Biochemist: How does a small helical binder cover a patch that mixes greasy and charged side chains without stranding a charge? The target is a MarR family transcriptional regulator from Caulobacter.

Target: MPVAPDRRLIFLLNAGHRRVQRWLEVKMAAKGGLTAAQSGVLFYLSEHDGALIGEAADALDLAPSAMTGLIDRMTKVELVERRADPKDGRAMRLHLTDKGRAAREEAKAGLQGIKAQLTEGFSDDEIDVVARWLASLQTKFPKGDAL

Starting binder: PPPTAREIALDTARDYFEEARRIRRRVARRGDGDDADALRRYARRLVRYGFIYFIFYYILGPNDDPKFFFFSR

Here is the predicted structure of the unmutated complex.
Amino acid sequence: MPVAPDRRLIFLLNAGHRRVQRWLEVKMAAKGGLTAAQSGVLFYLSEHDGALIGEAADALDLAPSAMTGLIDRMTKVELVERRADPKDGRAMRLHLTDKGRAAREEAKAGLQGIKAQLTEGFSDDEIDVVARWLASLQTKFPKGDAL
Amino acid sequence: PPPTAREIALDTARDYFEEARRIRRRVARRGDGDDADALRRYARRLVRYGFIYFIFYYILGPNDDPKFFFFSR
Repeated sequence: MPVAPDRRLIFLLNAGHRRVQRWLEVKMAAKGGLTAAQSGVLFYLSEHDGALIGEAADALDLAPSAMTGLIDRMTKVELVERRADPKDGRAMRLHLTDKGRAAREEAKAGLQGIKAQLTEGFSDDEIDVVARWLASLQTKFPKGDAL
Repeated sequence: PPPTAREIALDTARDYFEEARRIRRRVARRGDGDDADALRRYARRLVRYGFIYFIFYYILGPNDDPKFFFFSR
């Protein structure tokens, strides 16, 4: 006999989360698309054009050698360029190219459609309840025991 | 006050990056083996998830409503 249903919200939440994350991963890796790390650089520089390479590495959580390799590859395909800092020629700053901006918009477009898929089959009122419940979890389960 | 959608996205990215680092450090201490390769693959997947949510930080505005994750109604 099947177990009588209870609302095992933790398991449903985790399973649903994994499915949505896989969908997002596939859309980010669309045919001919950028790696996730390359996309991270493009989106970071959209608000931080001219950032120092070290600042970008810290923001992307990359070791310096990994960042250098990533930037070398992106420079080779003309998504970014390095420029020497005019005040300190030893410092290298990263800039988006026109190709980089276009690639960013293409990556952003690859994520379209998730809203319709998340809400399909439910009324606005029902989605409002789900959203309130999900948002409440940030307060109900604070990060870290000390706080 | 409740966190914004943007703050949730960045916190999520950092959590994935941190978990990936924990796994990679464990593998480095224990050395190579069959489970070491599987753990490395898993850590790389976590990093990809981290970048997905890192990107959402830049797609979401500072005041975007988390109700619809990517887009306001």

Structural biologist: Every structure and binding effect here is computed, not measured. The binder's second helix lays hydrophobic side chains against the target's Leu24, Met28, Phe43 and Leu60, with salt bridges to the target's Glu25 and Asp61 nearby.

Biochemist: Do Y53E, F54Y, F56E and F68I enhance affinity over that baseline?

Structural biologist: No, predicted affinity drops sharply, with no reliable pose. The binder's Phe56 originally covers the target's Leu24, so glutamate may strand a charge there, though four swaps share the blame.

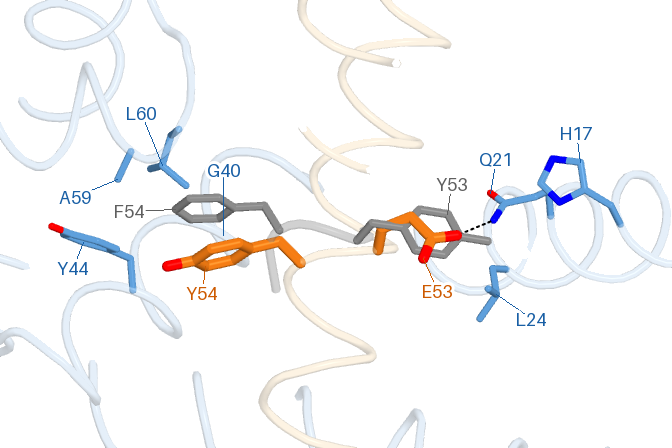
F54Y and Y53E near Gln21, Tyr44 and Leu60, with old side chains gray, new ones orange and target residues blue. Throughout, dashed lines are the polar contacts of just the one model drawn; the text counts only contacts that most of the models share.

Biochemist: What's the verdict on R45F, F56L, F69A and F71K?

Structural biologist: Unfavorable: weaker predicted binding, and no dependable pose. The binder gives up Arg45's salt bridge to the target's Glu25 and its rings against Leu24 and Lys115. Lys71 might also repel Lys115.

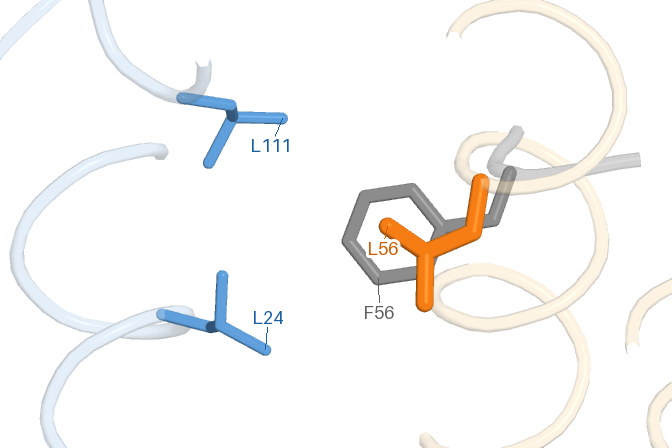
F56L beside the target's Leu24 and Leu111.

Biochemist: Is binding worse or better with R6Q and R45I?

Structural biologist: Worse, in the prediction, with placement uncertain. Neither replacement can keep the arginines' salt bridges to the target's Glu47 and Glu25, which perhaps outweighs relieving the repulsion between binder Arg45 and target Arg22.

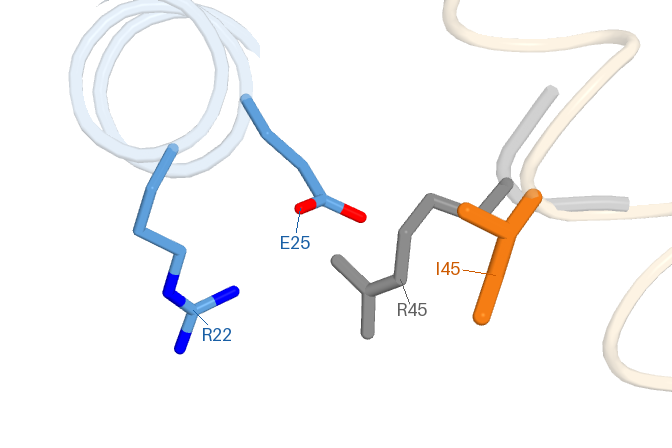
R45I with the target's Arg22 and Glu25.

Biochemist: Do F54H and Y58H enhance affinity?

Structural biologist: No, computed affinity is diminished and the pose unresolved. Both original rings lean on the target's Tyr44, with Leu60 and Phe43 alongside. Histidine is probably too polar for at least one position.

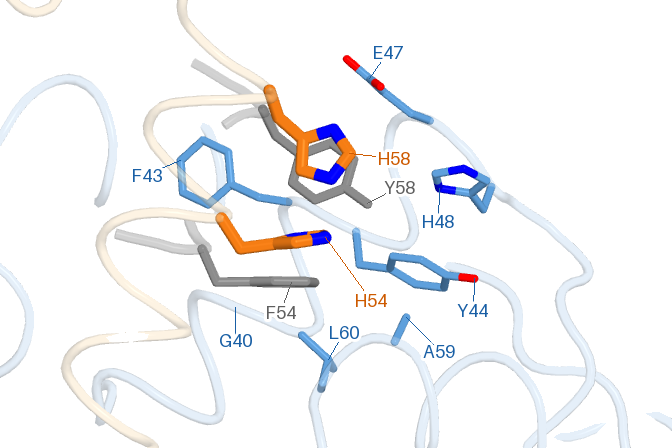
Y58H and F54H near the target's Phe43, Tyr44 and Leu60.

Biochemist: And the verdict on F51I with F71P?

Structural biologist: Indifferent: no real predicted change. The binder's Ile51 keeps the target's Ala36, Ala37 and Leu60 but misses Leu62, while Pro71 only grazes Lys115. A new salt bridge from binder Arg24 to target Asp61 may compensate.

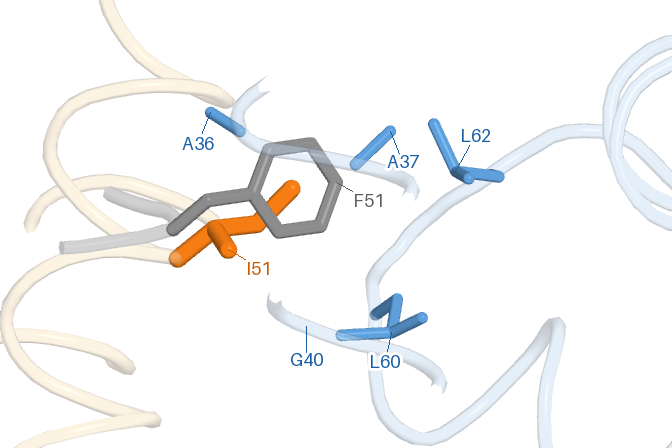
F51I among the target's Ala36, Ala37, Leu60 and Leu62.

Biochemist: Worse or better with I8N, F54M, Y58N and K67Q?

Structural biologist: Predicted to be much worse, without a trustworthy pose. Both rings against the target's Tyr44 go, as does the charge pairing with Asp128. Small, polar asparagine seems a poor cover for the target's Phe43.

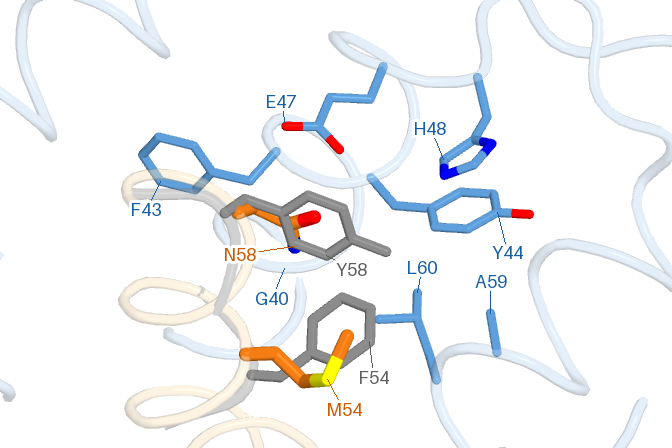
Y58N and F54M by the target's Phe43, Tyr44 and Leu60.

Biochemist: Is affinity enhanced by F17L, I55M, Y58M and F68W?

Structural biologist: No, it is modelled as diminished, with no settled pose. The binder's Ile55 nestles among the target's Met28, Ser39, Gly40 and Phe43. All four replacements are hydrophobic, so shape may be the problem.

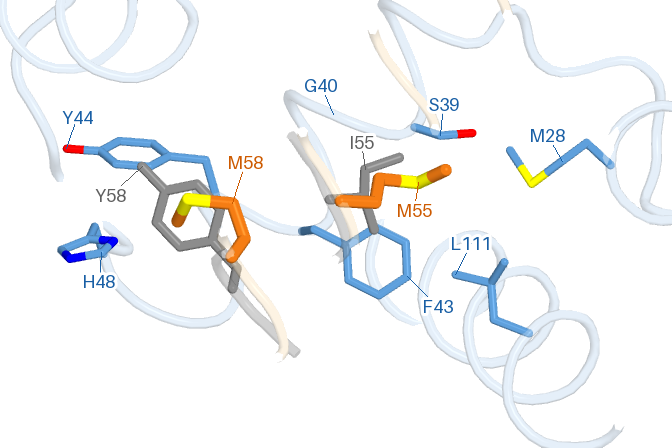
I55M and Y58M around the target's Met28, Phe43 and Tyr44.

Biochemist: What's the verdict on Y49R, I52P, F56I and Y58F?

Structural biologist: Unfavorable: binding is expected to weaken, and the docking is doubtful. The binder's Ile52 meets the target's Leu24, Glu25 and Met28 from mid-helix, where proline likely disrupts the backbone.

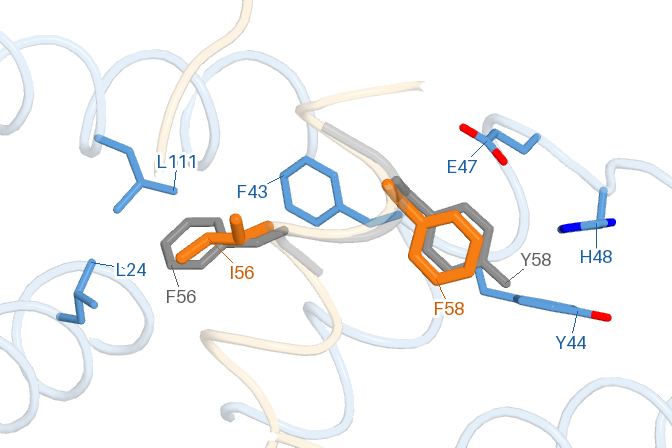
Y58F and F56I near the target's Leu24, Phe43 and Tyr44.

Biochemist: Is binding worse or better with F17Y and R21A?

Structural biologist: Worse by prediction, with no clear pose. Both original side chains engage the target's Asp61, and alanine cannot replace the arginine's salt bridge, a plausible cause.

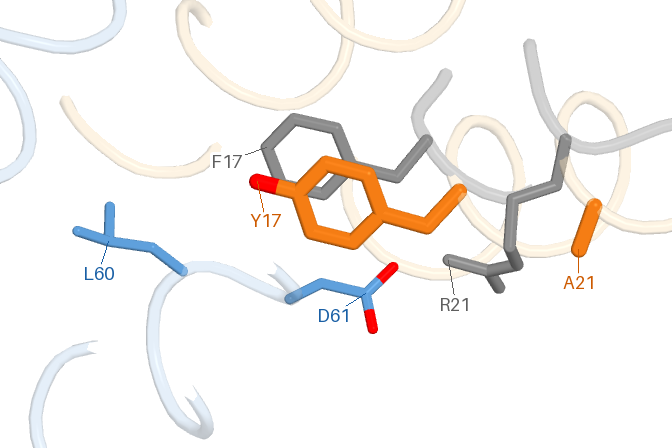
F17Y and R21A beside the target's Leu60 and Asp61.

Biochemist: Does the Y16H, R21Y, F51W, Y58A variant show enhanced affinity?

Structural biologist: No, predicted affinity falls and the pose is uncertain. The charge facing the target's Asp61 goes again, alanine likely uncovers its Phe43, and tryptophan may crowd Ala36 and Ala37.

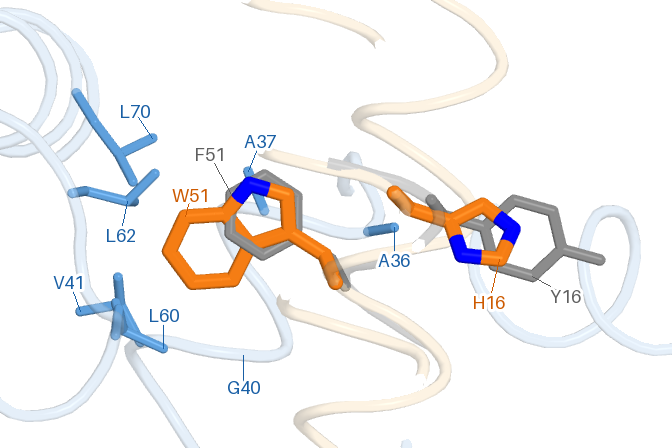
F51W and Y16H, with the target's Ala36, Ala37, Leu60 and Leu62.

Biochemist: The verdict on D11S, F51E, F54M and I55L?

Structural biologist: Indifferent: predicted binding holds, although the binder shifts. Its Ser11 hydrogen-bonds to the target's Lys143, and Glu51 to the backbone of Ala36. Met54 and Leu55 only skim the surface, and the salt bridges to Glu47 and Asp61 vanish. A different arrangement apparently offsets those losses.

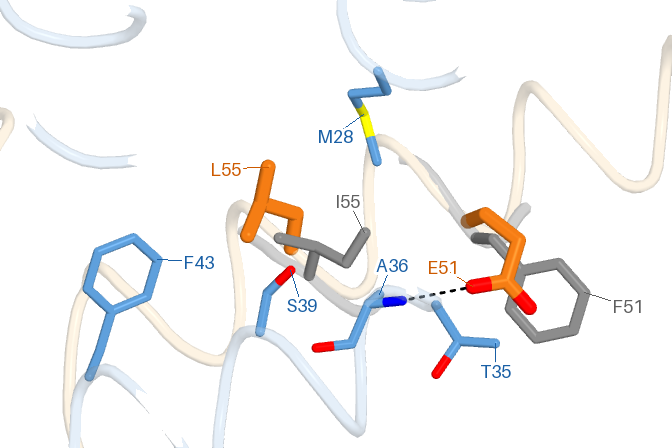
I55L and F51E near the target's Ala36, Ser39 and Phe43, with the old binder laid onto the new pose.

Biochemist: Worse or better with Y53L and F69M?

Structural biologist: Computed as worse, with no firm placement. The binder's Tyr53 only brushes the target's His17 and Gln21, and Phe69 has no lasting partner, so contacts don't explain it.

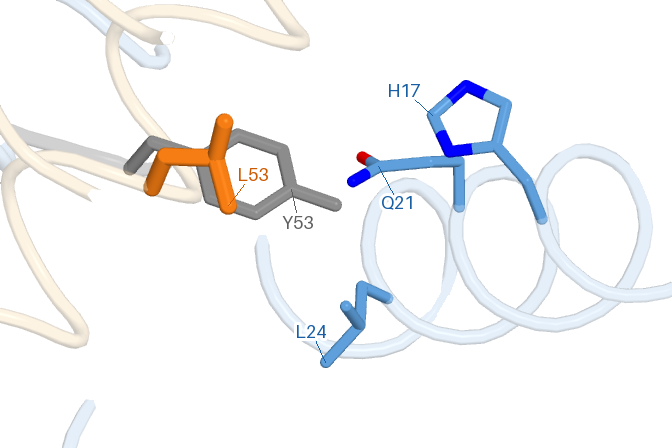
Y53L near the target's His17, Gln21 and Leu24.

Biochemist: Any enhancement from F17R, R21Q, I55L and K67V?

Structural biologist: No, expected affinity is diminished and the pose unreliable. The residues bridging to the target's Asp61 and Asp128 lose their charges, and a new arginine at 17 seemingly fails to compensate.

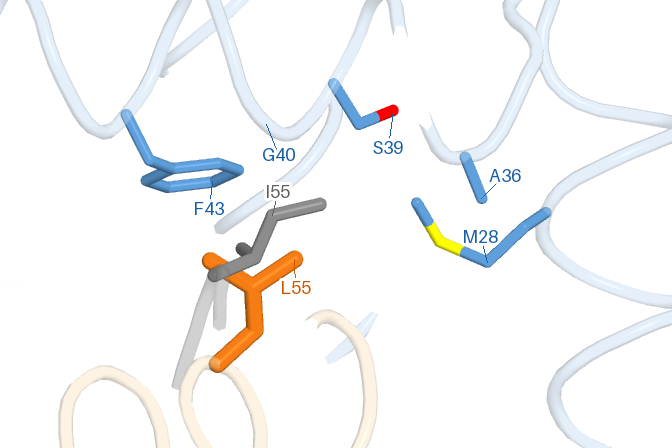
I55L among the target's Met28, Ser39, Gly40 and Phe43.

Biochemist: What's the verdict on R21Y and F70Y?

Structural biologist: Unfavorable: weaker modelled binding, with placement in doubt. The target's Asp61 again loses its arginine partner, while the binder's ring against Ile114 gains a hydroxyl. Either could hurt.

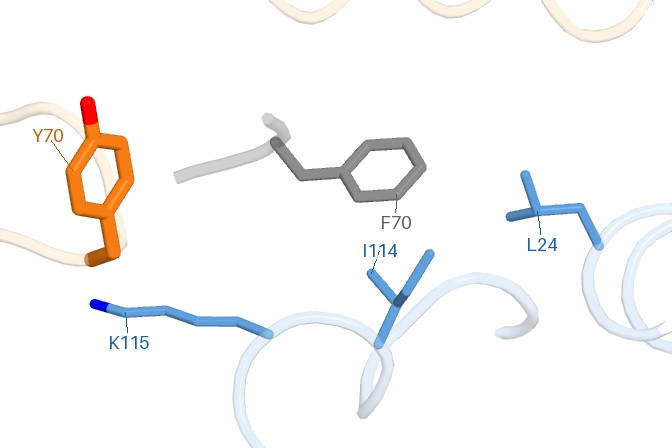
F70Y near the target's Ile114 and Lys115, with the variant laid onto the earlier design's pose.

Biochemist: Is binding worse or better with F17L and R45L?

Structural biologist: Worse, as predicted, with no convincing pose. Leucine offers the target's Asp61 less surface than the ring does, and cannot pair with Glu25 as arginine does. I can't separate the two.

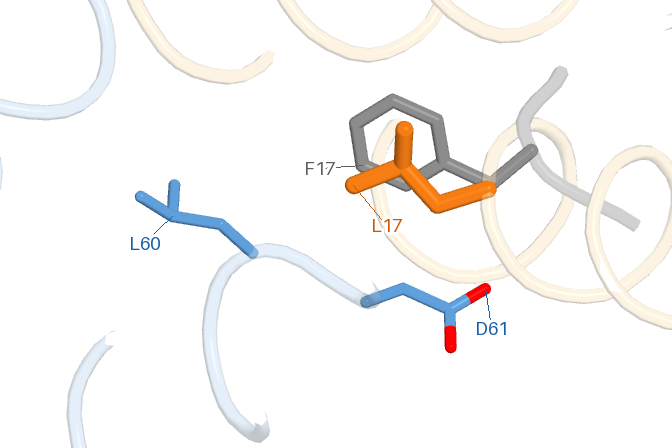
F17L beside the target's Leu60 and Asp61.

Biochemist: Do R45N and I55Q enhance affinity?

Structural biologist: No, computed affinity declines and the pose is unresolved. Besides losing the charge opposite the target's Glu25, the binder trades hydrocarbon for an amide by Met28 and Phe43, probably a poor place for one.

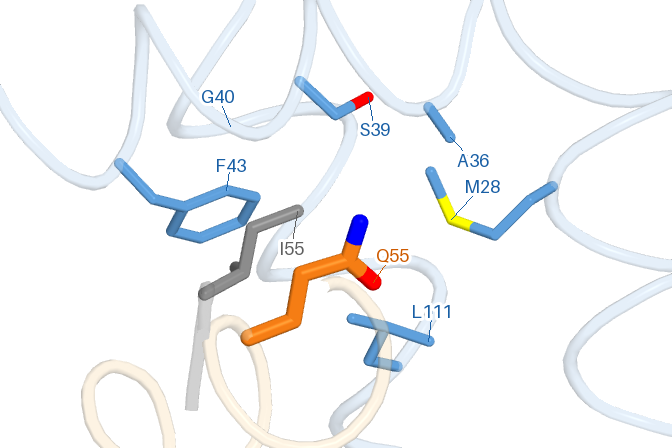
I55Q near the target's Met28, Gly40 and Phe43.

Biochemist: And the verdict on V47H with D65N?

Structural biologist: Favorable: much stronger predicted binding, so this becomes the baseline. The binder's Val47 has no steady partner, but His47 hydrogen-bonds to the backbone of the target's Leu60 and Asp61 and rests against Asp61. Binder Arg21 adds packing there, and Arg24 a salt bridge. Position 65 stays out of contact, so histidine is the likelier cause, though it is never tested alone.

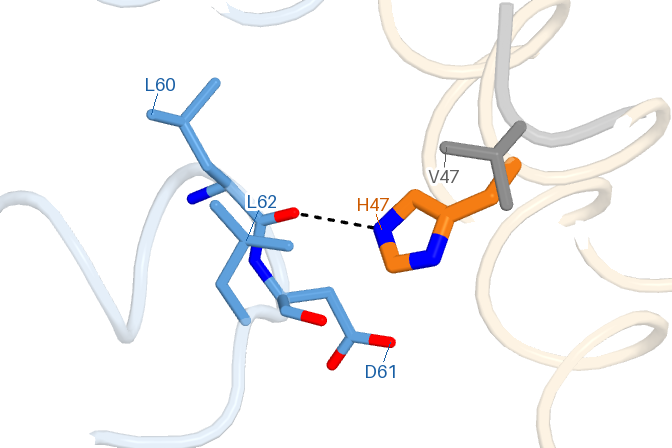
V47H with the target's Leu60, Asp61 and Leu62.

Biochemist: Against that baseline, is binding worse or better with P2L, F51I, Y58L and F70N?

Structural biologist: Better in the prediction, and all four carry forward. Unlike proline, the binder's Leu2 reaches the target's Arg132, Ala135 and Ser136. Ile51 keeps Ala36 and Leu60, while His47 takes over Leu62. Leu58 still covers Phe43 and Tyr44 but loses tyrosine's hydrogen bond to His48, and Asn70 remains marginal. The salt bridge to Glu47 also goes, so added packing may outweigh lost polar contacts.

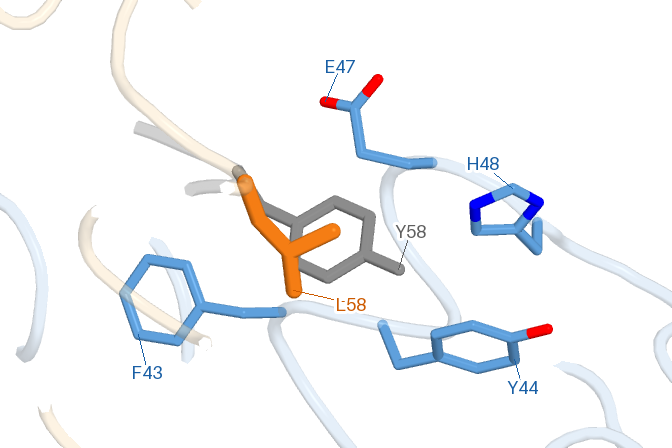
Y58L by the target's Phe43, Tyr44, Glu47 and His48.

Biochemist: Do Y16K, E18A, R24Y and K67D enhance affinity over this newer baseline?

Structural biologist: Yes, predicted affinity is enhanced, and these are kept. The contacts hardly explain why. The binder's Lys16 just grazes the target's Gln21, the other three have no steady partners, and the bridge from position 24 to Asp61 disappears. Binder Leu2 loses its earlier partners, while Ile51, Ile52 and Ile59 gain the target's Ala37, Glu25 and Lys108 respectively, hinting at an indirect effect.

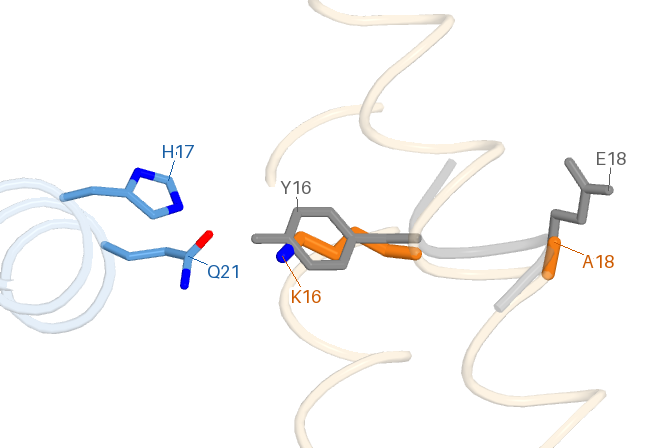
Y16K and E18A near the target's His17 and Gln21.

Biochemist: Which design is best overall?

Structural biologist: That last variant, with a confidently modelled interface and far stronger predicted binding than the start.

Final binder: PLPTAREIALDTARDKFAEARRIYRRVARRGDGDDADALRRYARRLHRYGIIYFIFYLILGPNDNPDFFNFSR

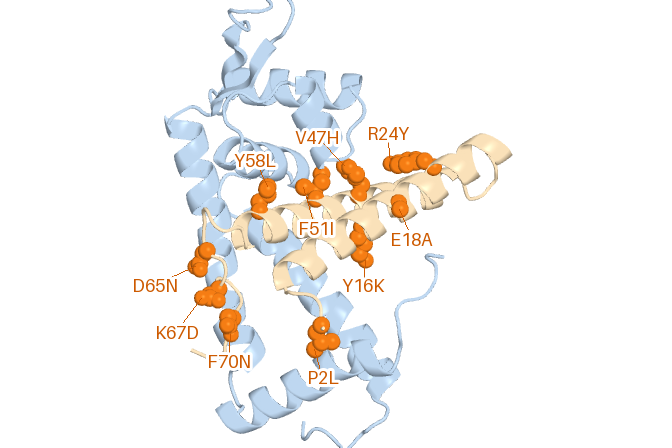
The final complex, with the target pale blue, the binder pale orange and side chains differing from the start as orange spheres.

Biochemist: So what does this target want?

Structural biologist: The predictions favor a hydrophobic helix face: binder Ile51, Ile52, Phe54, Ile55, Phe56, Leu58 and Ile59, covering the target's Leu24, Met28, Ala36, Phe43, Tyr44 and Leu60. Aliphatic side chains can serve at 51 and 58. The binder's tail adds Phe68, Phe69 and Phe71 against the target's stretch from Lys108 to Thr119.

Around that core, they favor histidine at binder position 47 for backbone hydrogen bonds, Phe17 and Arg21 at the target's Asp61, and Arg48 and Tyr49 at its Glu25. Every variant replacing binder Arg21 or Arg45 is predicted to bind more weakly, although Arg45 ends without its salt bridge.

They argue against mid-helix proline and polar residues such as histidine at 54, glutamine at 55, glutamate at 56 or asparagine at 58. Because swaps always come in groups, each of these preferences is an inference.